# Reshaping a nanobody against an A/B barrel protein

Target, a stress-response A/B barrel domain-containing protein from an Actinomycetota bacterium: MLEHVVLFRLPPGQLAGLDGFISALKQFLGECGDIVESRVVGDLGLRAANDRAYHVMAVIRFEDAASFLDYVGSEAHQTFLRDVIRARNVALAGIQVPSKTLEC

Starting binder, a nanobody of 120 residues: EVQLVESGGGLVQPGGSLRLSCTTSTSLSSFVAVGWYRQAPGKQRELVASIILEVEIRYADSMKGRFTISRDNARNTVFLEMNNLTTEDTAVYYCNAARLLPDDFLEKYWGQGTQVTVSS

In silico complex, binder last:
């Protein structure tokens, strides 16, 4: 199992569109066939406001790296990147981690 | 600029073997996936084998057991060893590499292909 964890930051002039962005992200993820499960959550806003703060986290679980690569290479994903991420200048930061190594 | 150069194609008789090589102009470690595809005349390009994250190997079902993919990071080279070839394996074989960009675009690179012909 592989988890793709990604943080999103909207440009300062676009925070009024945050709920719309979350809805578009959830809709896009619902259209993907390679995802085992996903979770999209908004930041709690506990930090003082600044231009580098991230606003949304997605955790997306895949069976393996091949499934993750099928997802990022899919037409739905490329459309979302072009029409939502790039069109709105949304910043991303992401990592891929093994799901089974998160024991305390 | 990423460049992929295939070699090792040619004419071989049924039941024969070939070893394809693909040399990359950049470190193999810079790619999330490397592998081989093939395309016969009038058909869609299809996966033959790939190595993902240096460790996960994926074969098309029809090639499993006959073909072996490997890589040599020191020489920036990906290999495909093909055994027990049949006329159905006749195709242009393409080296492929993929790089995952920071914004989650999957950037794909292709070689020019090498012809493999299996005939009596």
């Amino acid at each position: 199992m592989l988890e793709h964890v990604v943080l999103f930051r909207l440009p300062p002039g676009q925070l009024a569109g945050l709920d719309g962005f979350i809805s578009a992200l959830k809709q896009f993820l619902g259209e993907c066939g390679d995802i085992v499960e996903s979770r999209v959550v908004g930041d709690l806003g506990l930090r003082a406001a600044n231009d580098r703060a991230y606003h949304v986290m997605a955790v997306i679980r895949f069976e393996d790296a091949a499934s993750f690569l099928d997802y990022v290479g899919s037409e739905a994903h490329q459309t979302f990147l072009r029409d939502v991420i790039r069109a709105r200048n949304v910043a991303l930061a992401g990592i891929q981690v093994p799901s089974k190594t998160l024991e305390c | 600029e990423v460049q992929l150069v295939e070699s090792g194609g040619g004419l071989v008789q049924p039941g024969g073997s070939l070893r394809l090589s693909c040399t990359t102009s950049t470190s193999l470690s810079s790619f999330v996936a490397v592998g081989w595809y093939r395309q016969a005349p009038g058909k869609q390009r299809e996966l033959v084998a790939s190595i993902i994250l240096e460790v996960e190997i994926r074969y098309a079902d029809s090639m499993k057991g006959r073909f072996t993919i490997s890589r040599d990071n020191a020489r920036n080279t990906v290999f495909l060893e093909m055994n027990n070839l049949t006329t159905e394996d006749t195709a242009v074989y393409y080296c492929n590499a993929a790089r995952l960009l920071p914004d989650d675009f999957l950037e794909k690179y292709w070689g020019q292909g090498t012809q493999v012909t299996v005939s009596s």

The site spans a helical stretch of the target from Ala65 to Arg86, the loop residue Asp64, and strands bearing His4, Leu92 and Gly94. Numbering runs sequentially along each chain, not by an antibody scheme. All structures and binding changes here are computed predictions, not laboratory observations. Each mutant is built on the working design, the best so far, and compared with it.

## CDR1 and CDR3 at the helices and strands

The binder's Val32 rests on the target's Leu69, and its Asp103 forms a salt bridge with the target's Arg86. Does phenylalanine in place of Val32, with methionine in place of Asp103, improve binding?

Result: No, predicted binding is worse, and neither is kept. Phe32 adds the target's Phe68, while Met103 trades the salt bridge for contact with the target's Leu92. Losing the charge pair may be costly, but either replacement could be responsible.

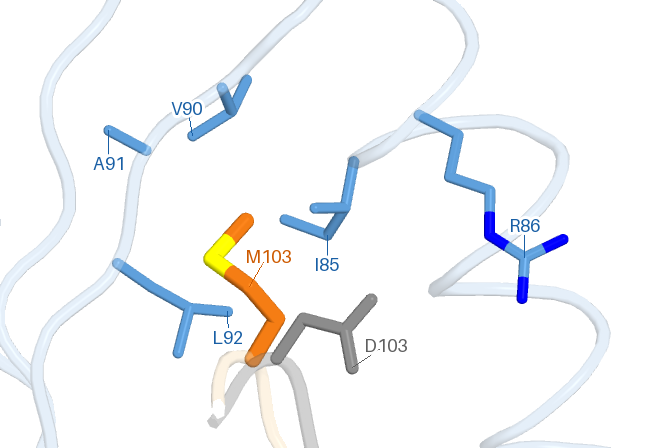
Methionine in place of Asp103 near the target's Arg86 and Leu92, with the old side chain gray, the new one orange and target residues blue. Each close-up shows one of several predicted models, with close polar atoms joined by dashes; the text counts only contacts that most of the models share.

The binder's Ala98 has no steady contact, and its Asp104 hydrogen-bonds to the target's His4. What happens with glutamine in place of Ala98 and phenylalanine in place of Asp104?

Result: Binding probably improves, and this becomes the working design. Gln98 only grazes the target's Leu69, whereas Phe104 lies against its His4, Leu92 and Gly94. Covering this largely nonpolar strand surface plausibly helps, although the two replacements arrive together.

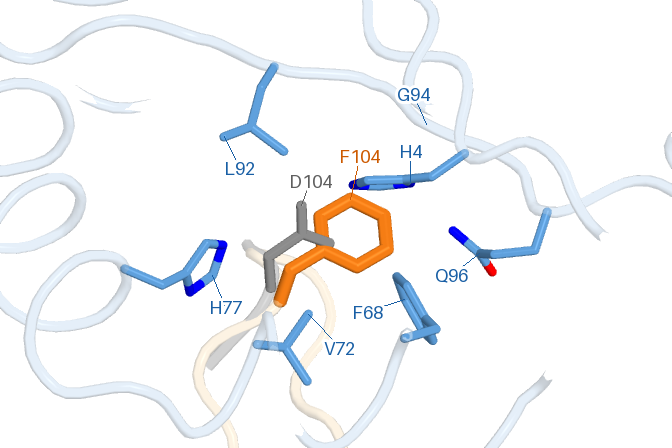
Phenylalanine in place of Asp104, with the target's His4, Phe68, Leu92 and Gly94.

The binder's Phe104 now covers those three strand residues. How would you characterise the effect of histidine in place of Phe104?

Result: Unfavourable: predicted binding suffers, so phenylalanine stays. His104 keeps the target's His4 and Leu92 and reaches Val6, but leaves Gly94. A polar ring is probably harder to bury here.

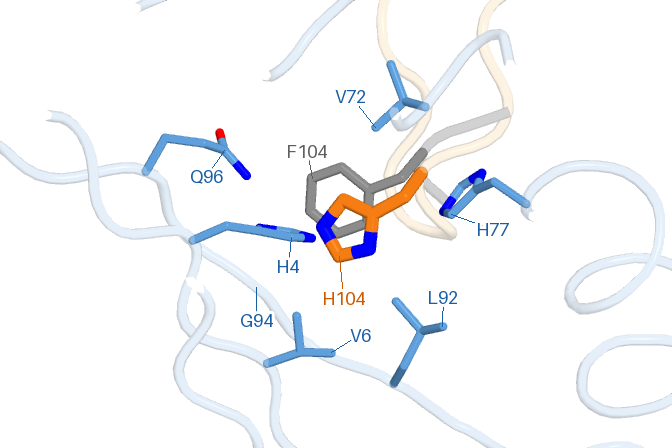
Histidine in place of Phe104, with the target's His4, Val6, Leu92 and Gly94.

## CDR2 at the start of the helical stretch

The binder's Arg58 forms a salt bridge with the target's Asp70. Does lysine in place of Arg58 make the binder stick better?

Result: Yes, modelled binding improves, and Lys58 is carried forward. It gives up the bridge and leans on the target's Ala66. The binder's Ile52 and Glu56 both gain contact with the target's Ala65, and Glu56 hydrogen-bonds to the Ala66 backbone. The slimmer side chain may let CDR2 settle more snugly.

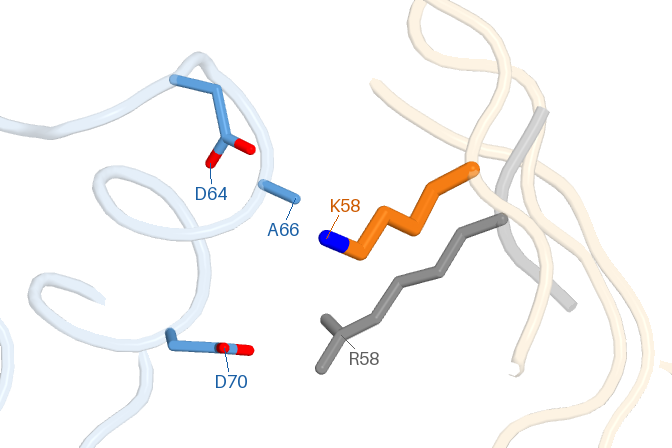
Lysine in place of Arg58, with the target's Asp64, Ala66 and Asp70.

The binder's Leu53 has no lasting contact in the working design. What happens to binding with glycine in place of Leu53?

Result: Binding probably stays level, and leucine is retained. Gly53 also makes no steady contact, and the binder's Lys58 slips off the target's Ala66. This side chain seems to contribute little.

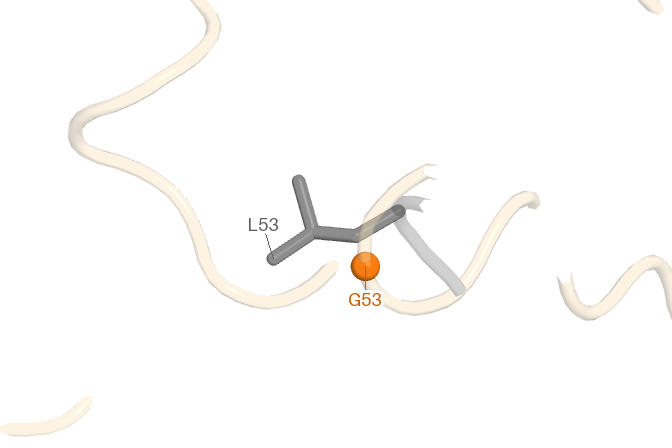
Glycine in place of Leu53, with no target residue near enough to be drawn.

## CDR3 along the helices

The binder's Leu101 brushes the target's Arg86, and its Leu106 sits on the target's Val72 and Gly73. What is the effect of valine in place of Leu101 with alanine in place of Leu106?

Result: Strongly unfavourable: predicted binding falls sharply, and both are dropped. Val101 has no steady contact. Ala106 keeps the target's Val72 and has a backbone hydrogen bond to its Gln78, but loses Gly73. Contacts also shift in CDR2. Reduced nonpolar cover of the helix is a plausible cause, though neither replacement is isolated.

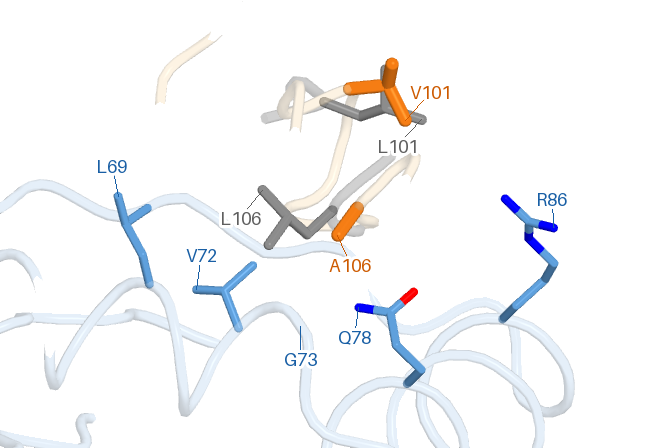
Alanine in place of Leu106 and valine in place of Leu101, with the target's Val72, Gly73, Gln78 and Arg86.

The binder's Phe104 covers the strands, while its Phe105 lies against the target's Gln78, Leu81 and Arg86. Does serine in place of Phe104, with tyrosine in place of Phe105, strengthen binding?

Result: No, predicted binding is far worse, and the pair is discarded. No reliable pose emerges, so the new contacts are unknown. Serine removes much nonpolar surface, which may matter, but tyrosine's share cannot be separated.

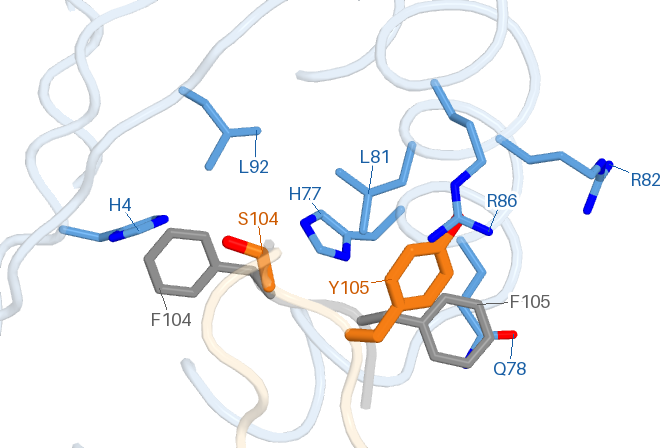
Serine in place of Phe104 and tyrosine in place of Phe105, with the target's His4, Leu81, Arg86 and Leu92.

The binder's Phe104 meets the target's His4, Leu92 and Gly94, and its Leu106 meets Val72 and Gly73. What happens with alanine in place of Phe104 and tryptophan in place of Leu106?

Result: Binding probably deteriorates greatly, and the working design stands. The complex cannot be modelled with confidence. Alanine may leave the strands uncovered, tryptophan may crowd the helix, or both.

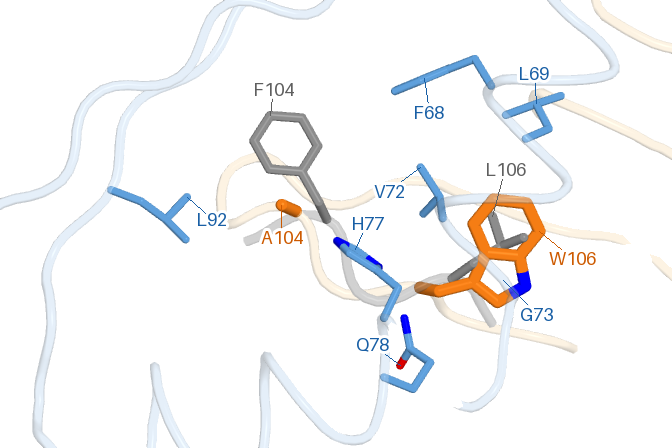
Alanine in place of Phe104 and tryptophan in place of Leu106, with the target's Val72, Gly73 and Leu92.

The binder's Leu100 touches the target's Phe68 and Val72, sharing Val72 with the binder's Leu106. How would you characterise glycine in place of Leu100 with proline in place of Leu106?

Result: Very unfavourable: predicted binding drops steeply, and both leucines stay. The pose is again uncertain. Besides removing nonpolar bulk, glycine loosens a backbone and proline constrains it, so the loop may change shape.

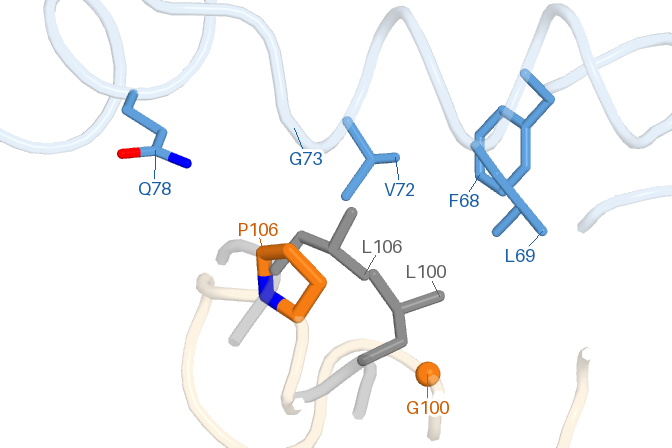
Proline in place of Leu106 and glycine in place of Leu100, with the target's Phe68, Val72 and Gly73.

## Around the target's Ala65, Leu69 and Leu81

The binder's Ile52 nestles against the target's Ala65, Ala66 and Leu69. Does asparagine in place of Ile52 help binding?

Result: No, computed binding is much worse, so isoleucine stays. Asn52 keeps only Leu69, and the binder's Lys58 also loses the target's Ala66. These nonpolar side chains offer an amide no hydrogen bonds, which likely explains the penalty.

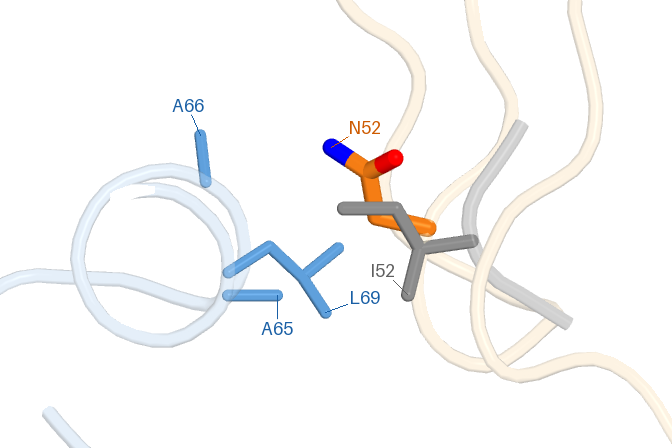
Asparagine in place of Ile52, with the target's Ala65, Ala66 and Leu69.

The binder's Phe105 contacts the target's Gln78, Leu81 and Arg86. What happens with tryptophan in place of Phe105?

Result: Binding probably improves, and Trp105 joins the working design. It touches the same three residues, and the binder's Phe104 now also reaches the target's Phe68. The broader ring may cover leucine and the long stems of glutamine and arginine more fully.

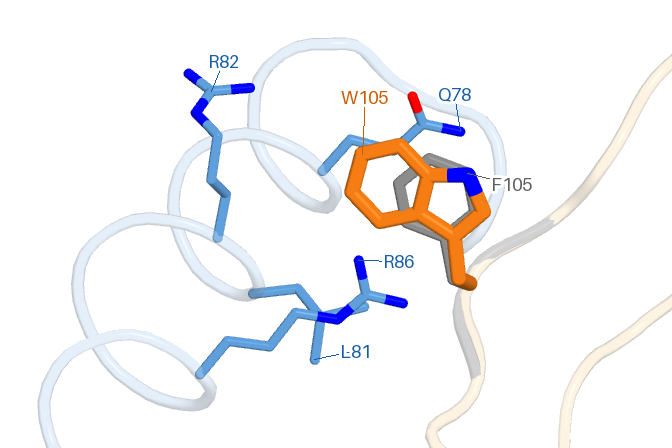
Tryptophan in place of Phe105, with the target's Gln78, Leu81, Arg82 and Arg86.

The binder's Ile52 still meets the target's Ala65, Ala66 and Leu69, and its Val55 skims Ala65. What is the effect of asparagine in place of Ile52 with threonine in place of Val55?

Result: Unfavourable: modelled binding suffers, and neither is adopted. Asn52 again loses both target alanines, and Thr55 has no steady contact. The earlier single replacement points to asparagine as the likely cause.

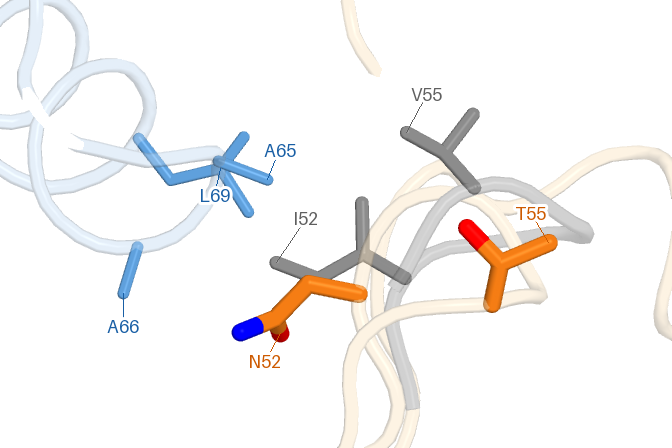
Asparagine in place of Ile52 and threonine in place of Val55, with the target's Ala65, Ala66 and Leu69.

With Trp105 present and Ile52 on the same three target residues, does asparagine in place of Ile52 alone improve binding?

Result: No, predicted binding is far worse, and the mutant is set aside. Asn52 holds only the target's Leu69. The binder's Lys58 loses the target's Ala66 and a salt bridge it has by now formed with Asp64. Those Lys58 contacts survive in the milder Thr55 mutant, though why threonine should soften the loss is unclear.

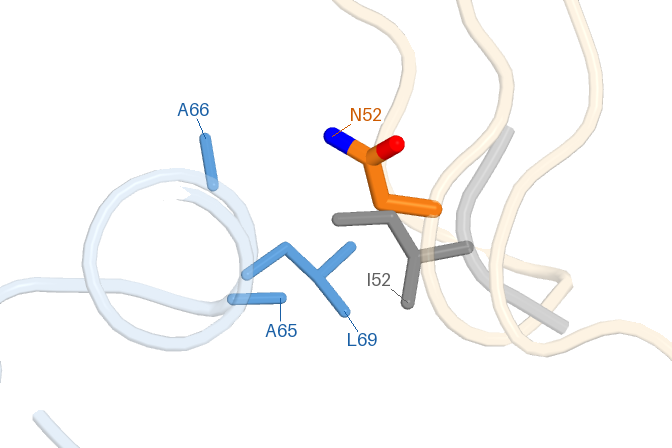
Asparagine in place of Ile52, beside the target's Ala65, Ala66 and Leu69.

The binder's Val32 rests on the target's Leu69. What happens to binding with alanine in place of Val32?

Result: Binding probably holds level, and valine remains. Ala32 only just reaches Leu69, and the binder's Lys58 loses its bridge to the target's Asp64. Neither contact appears essential.

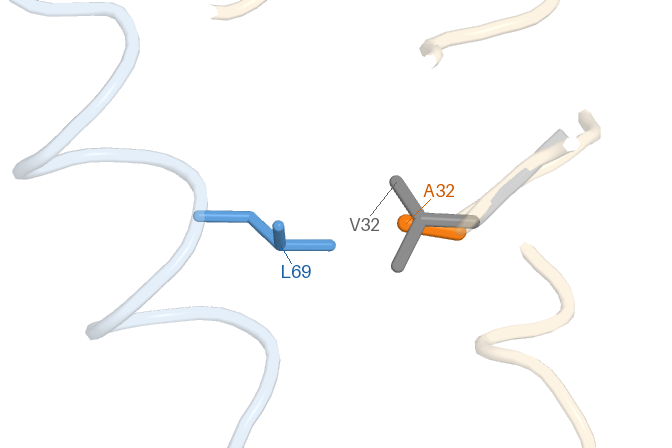
Alanine in place of Val32, with the target's Leu69.

The binder's Ile52 lies on the target's Ala65, Ala66 and Leu69. How would you characterise glutamate in place of Ile52?

Result: Strongly unfavourable: predicted binding suffers badly, and isoleucine is kept. Glu52 retains only Leu69 and brings negative charge near the target's Asp70, while the binder's Glu56 loses its hydrogen bond to the target's Ala65 backbone. Since neutral asparagine also fares poorly, repulsion probably compounds a loss of nonpolar fit.

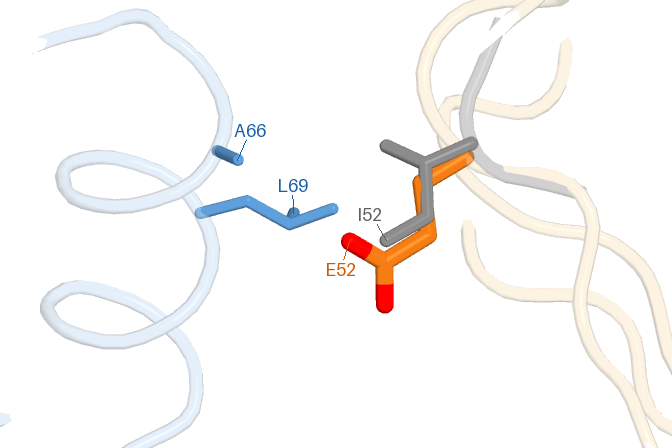
Glutamate in place of Ile52, with the old binder laid onto the new pose and the target's Ala66 and Leu69 drawn.

## CDR3 around the target's Phe68

The binder's Phe104 now touches the target's His4, Phe68, Leu92 and Gly94. Does histidine in place of Phe104 improve binding in this setting?

Result: No, computed binding is far worse, and it is not kept. His104 gains the target's Val6 but loses Phe68 and Gly94, and some CDR2 contacts disappear too. The site again seems to disfavour a polar ring.

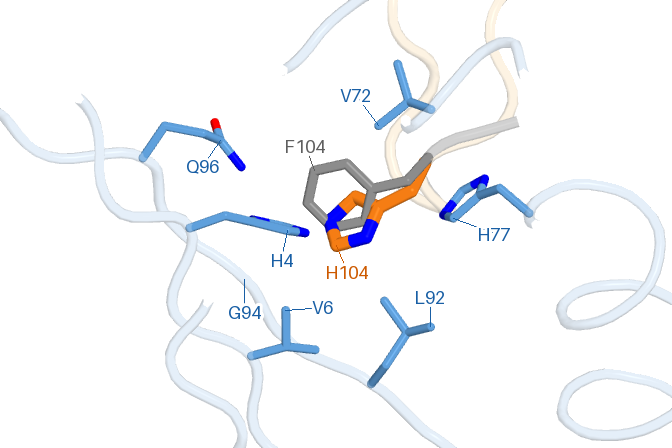
Histidine in place of Phe104, beside the target's His4, Val6, Leu92 and Gly94.

The binder's Leu100 sits against the target's Phe68 and Val72. What happens with tryptophan in place of Leu100?

Result: Binding probably deteriorates sharply, so leucine stays. Trp100 keeps both contacts and adds the target's Leu69, but the binder's Phe104 loses Phe68. The large ring may crowd the interface, so touching more residues need not mean fitting better.

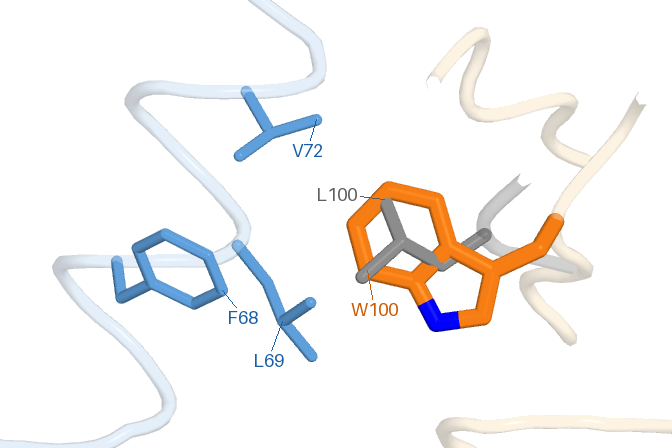
Tryptophan in place of Leu100, with the target's Phe68, Leu69 and Val72.

The binder's Phe104 spans the target's His4, Phe68, Leu92 and Gly94. What is the effect of leucine in place of Phe104?

Result: Neutral: predicted binding is essentially unaltered, and phenylalanine is retained. Leu104 touches only the target's His4 and Leu92, yet does about as well. Set beside histidine, this suggests that nonpolar bulk matters more than aromaticity.

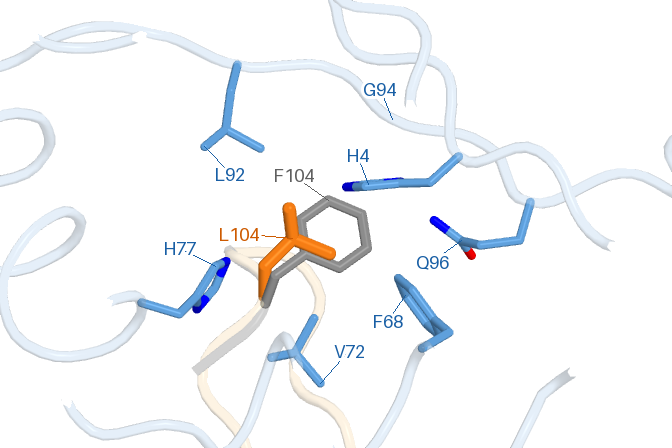
Leucine in place of Phe104, with the target's His4, Phe68, Leu92 and Gly94.

## The interface as a whole

The best design carries Lys58, Gln98, Phe104 and Trp105. Its modelled interface is confident, and it is predicted to bind far better than the starting nanobody.

Final binder: EVQLVESGGGLVQPGGSLRLSCTTSTSLSSFVAVGWYRQAPGKQRELVASIILEVEIKYADSMKGRFTISRDNARNTVFLEMNNLTTEDTAVYYCNAQRLLPDFWLEKYWGQGTQVTVSS

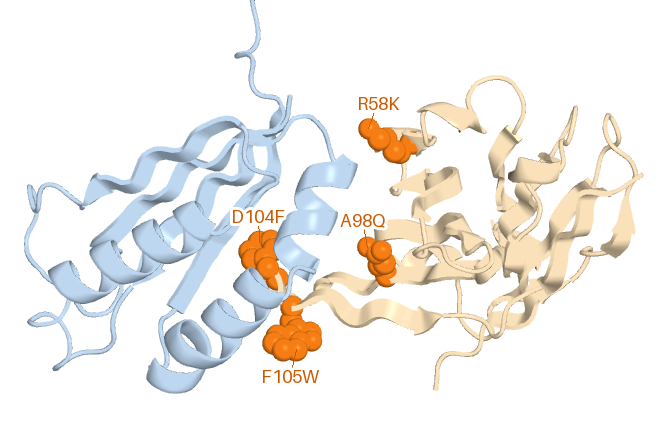
The whole final complex, with the target pale blue, the binder pale orange and side chains that differ from the start shown as orange spheres.

The predictions favour nonpolar side chains sized to each patch. Binder position 52 suits isoleucine against the target's Ala65, Ala66 and Leu69. Position 104 suits phenylalanine or leucine over the target's His4 and Leu92, and position 105 prefers tryptophan to phenylalanine against the target's Gln78, Leu81 and Arg86. The binder's leucines at 100 and 106 flank the target's Val72 and look worth keeping, although 106 is only changed alongside other positions.

Among the binder's charged residues, lysine is favoured over arginine at 58, Glu56 hydrogen-bonds to the target's helix backbone, and Asp103 pairs with the target's Arg86, though that pair's value is never isolated. Smaller side chains are tolerated at binder positions 32 and 53. The predictions argue against polar or acidic residues at 52, histidine at 104, tryptophan at 100, and paired replacements that strip nonpolar bulk from 100, 104 or 106.